Reshaping a nanobody against an iron transporter ATP-binding protein

We started from a 116-residue nanobody modelled against the ATP-binding protein of an iron ABC transport system from Actinomycetes.

The target: MLSLDSVSLRRGSRVVLDAVNVSIGQGEVVAIVGPNGAGKSTLLGVAAGDLTPDSGTVRIEDRNVSTTSAPDLARLRSVLTQSNTVGFSFTAGETIAMGRAPWAKTETADEAAEAMDTAIEETAVREFLSREFHHLSGGEKARVSLARVLTQNTPLILLDEPTAALDIRHQEDVMKICRHRAKNGAAVGIVLHDLSLAAAWSDRIIVLDHGRVAVSGNPDEVLQPELLSNIYGCPMQVFRGPDDSPIVVPLRKTQ

The starting nanobody: EVQLVESGGGLVQAGGSLGLSCSASGLISRNSLMGWYRQAPGKQREFVARISGGDITAYADTVKGRFTISRDNAKNTVYLQMNSLKPEDTAVYYCSSNRNYRKTYWGQGTLVTVSS

Predicted structure:
Amino acid sequence: MLSLDSVSLRRGSRVVLDAVNVSIGQGEVVAIVGPNGAGKSTLLGVAAGDLTPDSGTVRIEDRNVSTTSAPDLARLRSVLTQSNTVGFSFTAGETIAMGRAPWAKTETADEAAEAMDTAIEETAVREFLSREFHHLSGGEKARVSLARVLTQNTPLILLDEPTAALDIRHQEDVMKICRHRAKNGAAVGIVLHDLSLAAAWSDRIIVLDHGRVAVSGNPDEVLQPELLSNIYGCPMQVFRGPDDSPIVVPLRKTQ
Amino acid sequence: EVQLVESGGGLVQAGGSLGLSCSASGLISRNSLMGWYRQAPGKQREFVARISGGDITAYADTVKGRFTISRDNAKNTVYLQMNSLKPEDTAVYYCSSNRNYRKTYWGQGTLVTVSS
């Protein structure tokens, strides 16, 4: 579904991405994790075709994003950015409706309504629809912005820290949505800070460090205490939950 | 409430061609993901081809260049043209529709047998 082949990007003299190889297949939820400043948001921007890399190739459905039109990209992938800017006076409902724009010329009113209703139900934002977006709390804005992304109904979904402003219940709900969308034909790339959340819900984890892929694989292969301690600069330990899933925490006690 | 009905399966000689169709009843979005999957006896169901919104197609490596997926939104119908058929293409072929990437509907399947 998505592939980055030897992708590099500079910001001035600073190397932000350095020969990055990434793939996300249909039916997968792939978590992107790593320390702050590792290049995670830049990676998503390049994957979406919103940032042009200095070298390397980005493909979505075997189409090179550098030669794909903006309307075609909008039908291939949807992106939740960390900064969700909406113009003045838009309601939450109007904000969500923006996600239907790629289909507006060819879809019927019933098709648009069904797509929106599905995303509204998934994110539980129906009670906010008439409220002005800028008057919503940070968590409410995050859920409305996620609904806008989901209603776009694209085969590739790219989410930059969609759980950061949410409590535990809503964080779990986001991951359930991602898993369910993947089960029904989507490919999902998601930037997460919580390694245990990534382990519980993701098929694969990509650890980004200093603009490079430090390790990639299933949660068990990636979530090794020594490796994580070195990357994060913090002693880490990994437990096994009742269902043998990894639980990652910092080492807080000395013996 | 979407029903998918496949047709066009049958027996064909190796090297031959066969066209499958999948008629949908009920509401299908023009941006729905439509697909073909297949299952040989004793094996897991595997991906064959898909067509997404904007008529962007993808194929399994084993069928690329031999199979073509297409759709007619006015008829709510998806097609799979299969050329240069091989005995290993023998399987039950299933049509799928992913409504809003939230619900997958499956057809009952149509048997394709490729004899050597």
């Amino acid at each position: 579904m998505l592939s980055l082949d030897s992708v590099s990007l500079r910001r001035g003299s600073r190397v932000v991405l350095d020969a990055v190889n990434v793939s996300i297949g249909q039916g997968e939820v792939v978590a992107i994790v790593g320390p702050n400043g590792a290049g995670k948001s830049t990676l998503l921007g390049v994957a979406a075709g919103d940032l042009t890399p200095d070298s390397g190739t980005v493909r979505i459905e075997d189409r090179n994003v550098s030669t794909t039109s903006a309307p075609d990209l909008a039908r291939l992938r949807s992106v939740l950015t960390q900064s969700n800017t909406v113009g003045f006076s838009f309601t939450a409902g109007e904000t969500i409706a923006m996600g239907r724009a790629p289909w507006a010329k060819t879809e019927t009113a019933d098709e648009a309504a069904e797509a929106m209703d599905t995303a509204i139900e998934e994110t539980a934002v129906r009670e906010f629809l008439s409220r002005e977006f800028h008057h919503l709390s940070g968590g409410e804005k995050a859920r409305v912005s996620l609904a806008r992304v989901l209603t776009q109904n694209t085969p590739l979904i790219l989410l930059d820290e969609p759980t950061a402003a949410l409590d535990i219940r809503h964080q779990e709900d986001v991951m359930k949505i991602c898993r369910h969308r993947a089960k029904n034909g989507a490919a999902v790339g998601i930037v997460l800070h919580d390694l245990s959340l990534a382990a519980a819900w993701s098929d694969r984890i990509i650890v980004l460090d200093h603009g490079r892929v430090a390790v990639s694989g299933n949660p068990d292969e990636v979530l090794q205490p020594e490796l994580l301690s070195n990357i994060y600069g913090c002693p880490m330990q990994v437990f096994r939950g009742p269902d043998d899933s990894p639980i990652v925490v910092p080492l807080r006690k000395t013996q | 409430e979407v029903q998918l009905v496949e047709s066009g399966g049958g027996l064909v000689q190796a090297g031959g061609s066969l066209g499958l169709s999948c008629s949908a009843s009920g509401l299908i979005s023009r941006n729905s993901l439509m697909g073909w999957y297949r299952q040989a006896p004793g094996k897991q169901r595997e991906f064959v081809a898909r067509i997404s919104g904007g008529d962007i197609t993808a194929y399994a490596d084993t069928v690329k260049g031999r199979f073509t997926i297409s759709r007619d939104n006015a008829k709510n119908t998806v097609y799979l043209q299969m050329n240069s058929l091989k005995p290993e293409d023998t399987a039950v072929y299933y049509c799928s529709s992913n409504r809003n990437y939230r619900k997958t509907y499956w057809g009952q399947g149509t048997l394709v047998t490729v004899s050597s």

Numbering runs sequentially along each chain and follows no antibody scheme. Every structure and outcome here was a computational prediction, and nothing was measured at the bench.

The nanobody sat across several loops and helices of the target. Its CDR3, from N98 to T104, lay along the target's E114, T118 and E122, the loop from N153 to P155, and the stretch from H180 to A186. CDR1 reached the target's W103, T106 and E111, while CDR2 met its Q26, E61, R63 and L76. Framework residue K64 added a salt bridge to the target's D62. This was our first working design, meaning the best so far, on which each variant was built and against which it was compared.

1. We began with I56D+N98K. In CDR2, I56 had rested against the target's E61, R63 and L76, and in CDR3, N98 had touched the target's N184 and hydrogen-bonded to its backbone. Following I56D+N98K, the complex was predicted to be far less stable. No reliable binding arrangement emerged. Aspartate may have put an unwelcome charge beside the target's E61, or lysine may have lost the short hydrogen bond, but the two effects could not be separated.

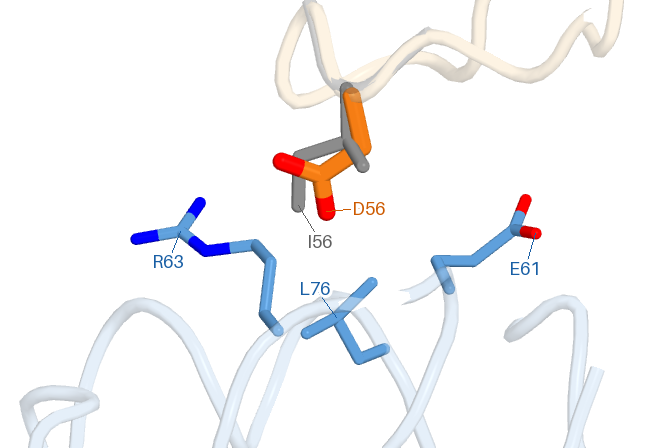
I56D laid onto the earlier design's pose, with the old side chain in gray, the new one in orange and target residues E61, R63 and L76 in blue. In every panel, a dashed line is a polar contact in that particular model; some don't hold up in repeat predictions, and the text doesn't count them.

2. R50I changed a CDR2 arginine that had lain against the target's Q26, hydrogen-bonded to it and formed a salt bridge with its E61. I'd call R50I a heavy loser for predicted binding. The nanobody no longer settled into a dependable position. Isoleucine can make neither polar interaction, which suggested that this patch needed arginine's reach and charge.

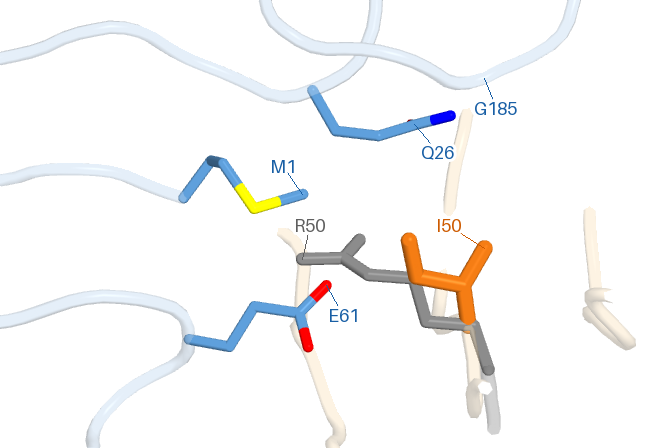
R50I with target residues M1, Q26, E61 and G185.

3. G54L placed leucine at a CDR2 glycine that had only grazed the target's R75 and W103. Once G54L was introduced, the modelled interaction weakened sharply, and the placement became uncertain. The slight original contacts did not explain this. Perhaps the loop needed a backbone shape that glycine adopts easily, or had no room for a side chain.

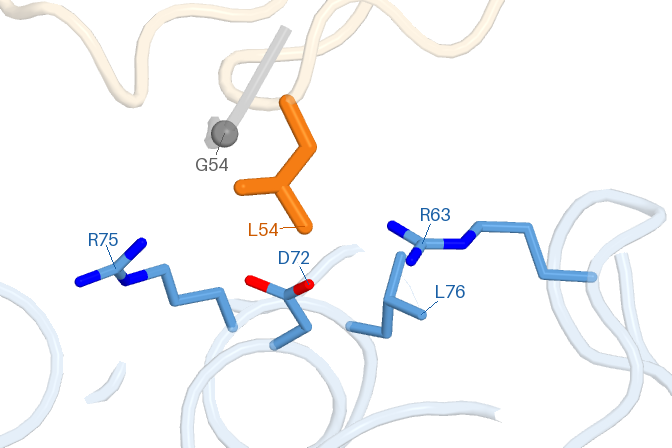
G54L with target residues R63, D72, R75 and L76.

4. Y101H altered the CDR3 tyrosine that had nestled among the target's N153, T154, P155, G185 and A186. By the prediction, Y101H probably impaired binding severely. There was no trustworthy complex to inspect. Histidine is aromatic too, but smaller and more polar, and may have been a poor partner for the proline, alanine and backbone lining this hollow.

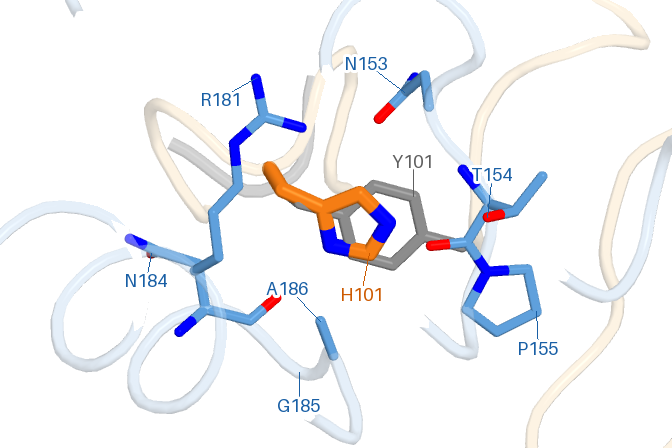
Y101H with target residues N153 to P155, R181 and N184 to A186.

5. Y101Q put glutamine in place of the same ring, between the target's P155 loop and A186. The Y101Q variant was predicted to bind much worse. Glutamine hydrogen-bonded to the target's T154 backbone and R181, and leaned on R181, but the ring's broad packing was gone. The binder's neighbouring N100 also lost its hydrogen bond to the target's T118. New polar contacts apparently could not replace a well-filled hollow.

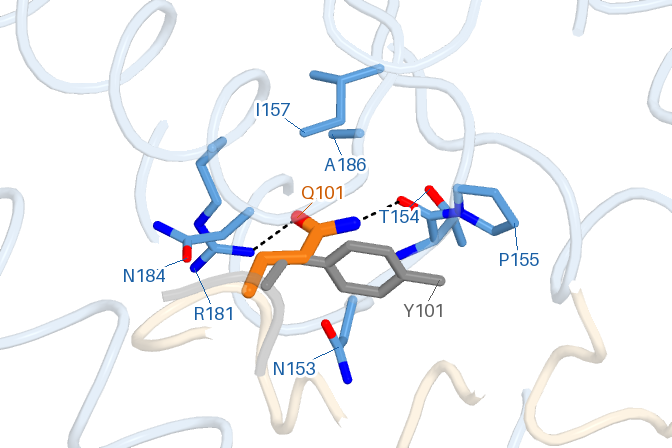
Y101Q with target residues including N153, T154, P155, R181 and A186.

6. N31L replaced a CDR1 asparagine that had lain against the target's W103. Following N31L, the computed complex was less stable. Leucine left the tryptophan and sat against the target's E111 and E114 instead. A greasy side chain between acidic ones was plausibly a poor trade, even though the binder's N98 and N100 gained hydrogen bonds.

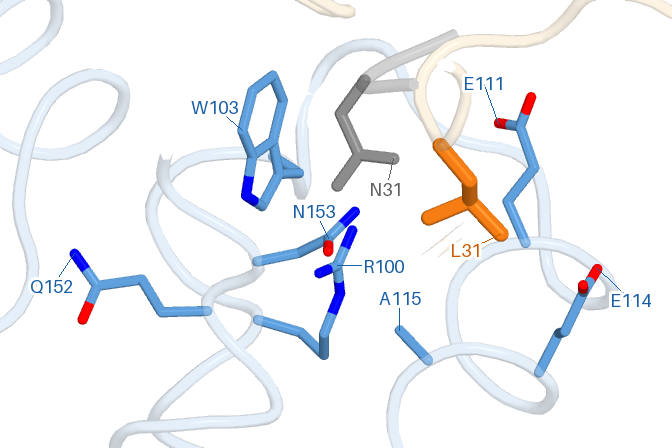
N31L with target residues including W103, E111 and E114.

7. Y101R returned to the tyrosine that had covered the target's N153 to P155, G185 and A186. I'd call Y101R a decided loser for modelled binding. It yielded no convincing placement. Arginine removed the aromatic ring and would have brought positive charge near the target's R181, and either could have contributed.

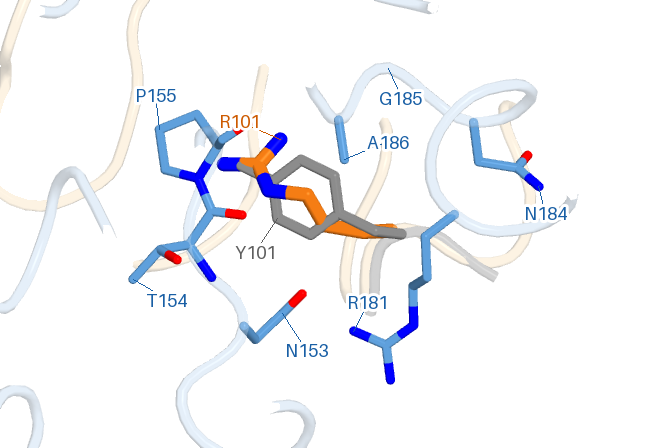
Y101R with target residues N153 to P155, R181 and N184 to A186.

8. N31K+G53A combined two loops. N31 had leaned on the target's W103, and G53 in CDR2 had just brushed its R75 and W103. Once N31K+G53A was introduced, the predicted interaction weakened greatly. Yet lysine touched the target's W103 and E107 and made a salt bridge with its E111, while alanine also reached W103. The binder's R30 lost its backbone hydrogen bond to the target's E111. The added bulk may have crowded the loops, but the contacts hardly explained so large a drop or showed which substitution caused it.

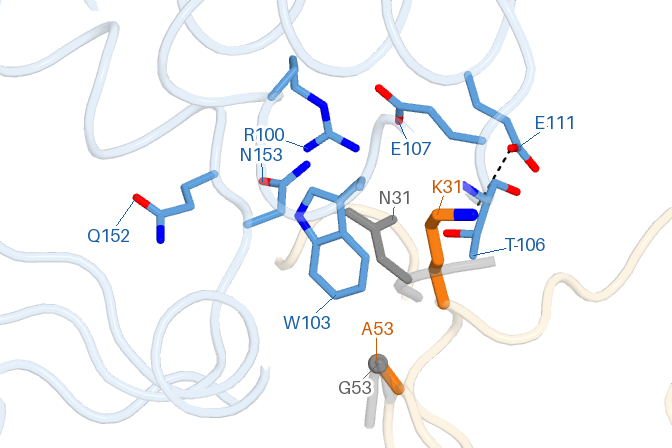
N31K+G53A with target residues including W103, T106, E107 and E111.

9. Next came S52L+R102S. In CDR2, S52 had scarcely met the target's E61 and P155. In CDR3, R102 had lain along the target's T118, E122 and H180, with a salt bridge to E122, a hydrogen bond to H180, and backbone hydrogen bonds to H180 and N184. S52L+R102S probably made little difference to predicted binding, and it was not carried forward. Leucine found the target's W103 and P155, while serine kept only the backbone bond to H180. A gain at one position may have offset a loss at the other.

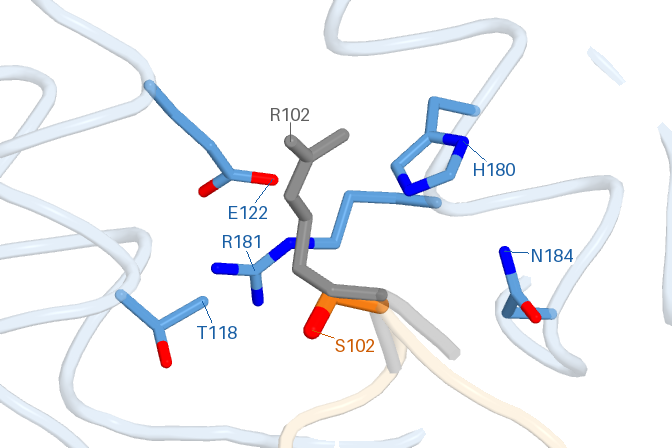
R102S with target residues T118, E122, H180, R181 and N184.

10. Y101F+R102P changed adjacent CDR3 residues: the ring beside the target's P155, and the arginine whose backbone had bonded to the target's H180 and N184. The Y101F+R102P variant was expected to bind far worse. Its position on the target could not be resolved. I suspected proline, which lacks a backbone NH and restricts the chain, although this pair alone could not clear phenylalanine.

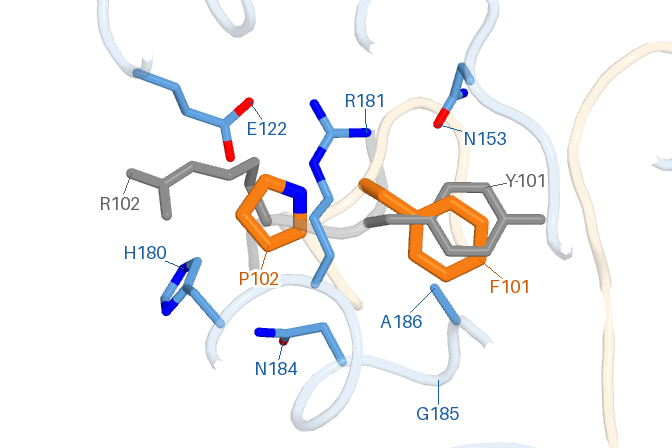
Y101F+R102P with target residues including E122, N153, H180 and N184.

11. R50L+T104D replaced the arginine that had engaged the target's Q26 and E61, along with a CDR3 threonine that had hydrogen-bonded to the target's N184 through both backbone and side chain. Following R50L+T104D, the modelled complex was much less stable and had no well-defined arrangement. This echoed R50I, so losing arginine might have been enough, leaving the effect of aspartate unknown.

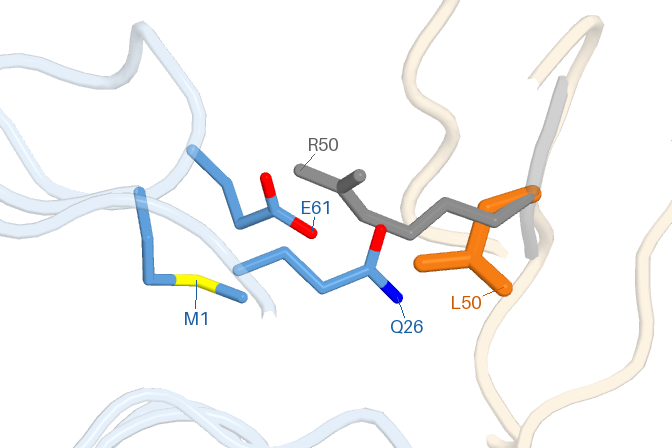
R50L laid onto the earlier design's pose, with target residues M1, Q26 and E61.

12. R102V changed only the arginine that had stretched across the target's T118 and H180 to pair with its E122. I'd call R102V a winner for predicted binding, and it became the working design. Valine gave up the salt bridge and the side-chain hydrogen bond. However, it still touched the target's T118, E122 and H180, added R181, and kept the backbone bonds to H180 and N184. Branched side chains favor an extended backbone, so valine may have steadied those bonds while supplying packing that serine had lacked.

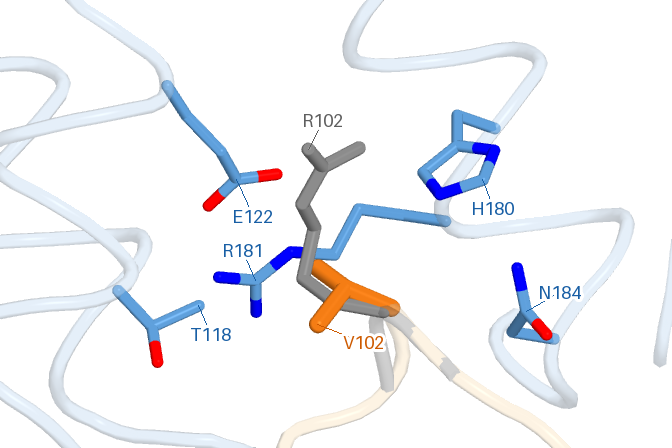
R102V with target residues T118, E122, H180, R181 and N184.

13. With V102 in place, we tried Y59E+Y101W. Y59 in CDR2 had made no lasting contact, while Y101 occupied its usual hollow and now also touched the target's R181. Once Y59E+Y101W was introduced, the computed interaction weakened. Glutamate made no lasting contact either. Tryptophan kept the tyrosine's partners and hydrogen-bonded to the target's N153 backbone, but the binder's N100 lost its packing against N153 and its backbone bond to the target's R181. The larger ring may have displaced its neighbour, though an indirect effect of Y59E remained possible.

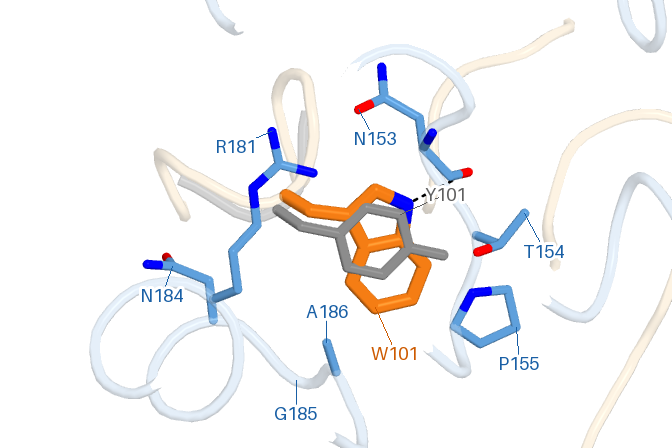
Y101W with target residues N153 to P155, R181 and N184 to A186.

14. G54S+T104K altered the glycine that had skimmed the target's R75 and W103 and the threonine bonded to its N184. In the prediction, G54S+T104K probably impaired binding badly. No credible placement remained. Both positions had now appeared in two steep losses, consistent with a need for glycine at 54 and a short polar residue at 104, but only position 54 had been tested alone.

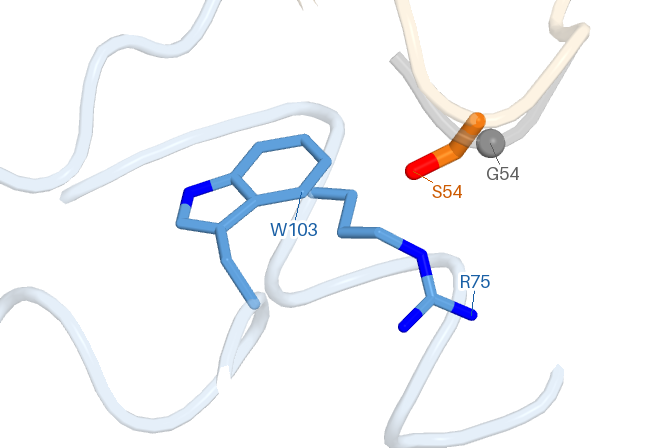
G54S laid onto the earlier design's pose, with target residues R75 and W103.

15. We then combined S52L+Y101F. S52 had held no consistent contact in the working design, and Y101 had sat among the target's N153 to P155, R181, G185 and A186. The S52L+Y101F variant was predicted to bind better, and it became the working design, with V102 retained. Leucine settled against the target's W103 and P155, and phenylalanine preserved the tyrosine's packing. The binder's N31, R50 and D55 gained hydrogen bonds to the target's T106, G185 and R63, respectively. Nonpolar coverage around the target's P155 seemed a likely reason, though neither substitution could claim the credit alone. Phenylalanine's fit here also strengthened the case against proline in variant 10.

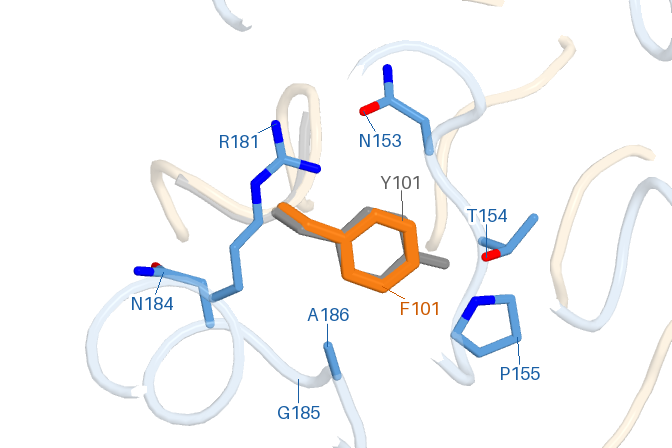
Y101F with target residues N153 to P155, R181 and N184 to A186.

16. N31G removed the side chain that now both touched the target's W103 and hydrogen-bonded to its T106. Following N31G, the complex was computed to be less stable. Glycine made no persistent contact, and the binder's S29 lost a hydrogen bond to the target's E111. Taken with the leucine and lysine variants, this suggested that asparagine's modest size and polar tip suited the spot.

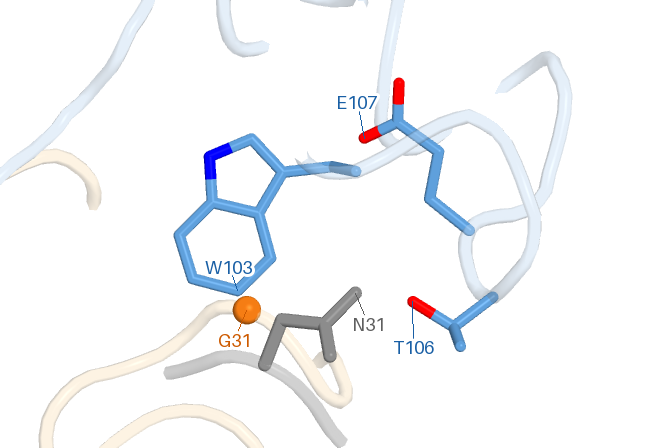
N31G with target residues W103, T106 and E107.

17. N100H replaced a CDR3 asparagine that had touched the target's A115, T118 and N153, hydrogen-bonded to the latter two, and bonded through its backbone to the target's R181. I'd call N100H roughly neutral for predicted binding, and the working design kept asparagine. Histidine lost the hydrogen bond to T118, kept the other contacts and added packing against the target's E114. That exchange may have about evened out.

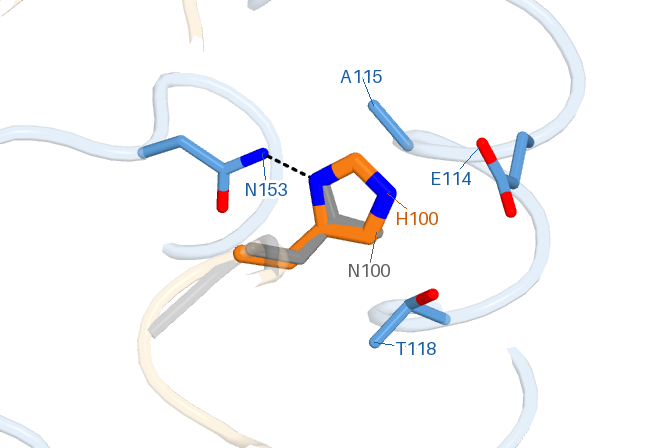
N100H with target residues E114, A115, T118 and N153.

The best design overall came from variant 15 and carried S52L+Y101F+R102V. It was predicted to bind far better than the starting nanobody, and its interface was modelled with confidence.

The final sequence: EVQLVESGGGLVQAGGSLGLSCSASGLISRNSLMGWYRQAPGKQREFVARILGGDITAYADTVKGRFTISRDNAKNTVYLQMNSLKPEDTAVYYCSSNRNFVKTYWGQGTLVTVSS

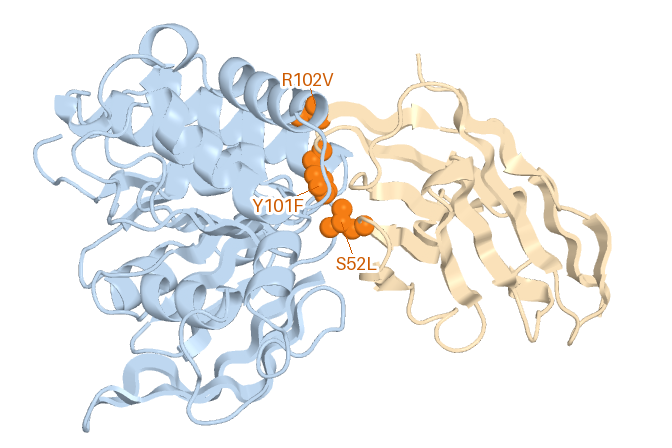
The whole final complex, with the target in pale blue, the nanobody in pale orange and the side chains that differ from the start as orange spheres.

So what did this target want from a binder? The predictions favored a CDR3 with a six-membered aromatic ring at 101, between the target's P155 loop and A186, and a compact valine at 102, with backbone bonds to the target's H180 and N184. Position 100 accepted asparagine or histidine, both able to hydrogen-bond to the target's N153. In CDR2, the predictions favored arginine at 50 for the target's Q26 and E61, glycine at 54, and leucine at 52 against the target's W103 and P155, the last in company with F101. In CDR1, they favored asparagine at 31 beside the target's W103 and T106.

They argued against polar or charged replacements for the ring at 101, aliphatic residues at 50, and enlarging or removing the side chain at 31. Proline at 102, tryptophan at 101, alanine at 53 and charges at 56, 59, 98 or 104 also looked risky, though each was seen only in a pair. Overall, the predictions favored snug packing with the backbone hydrogen bonds intact, and an extra salt bridge or polar contact was no guarantee of improvement.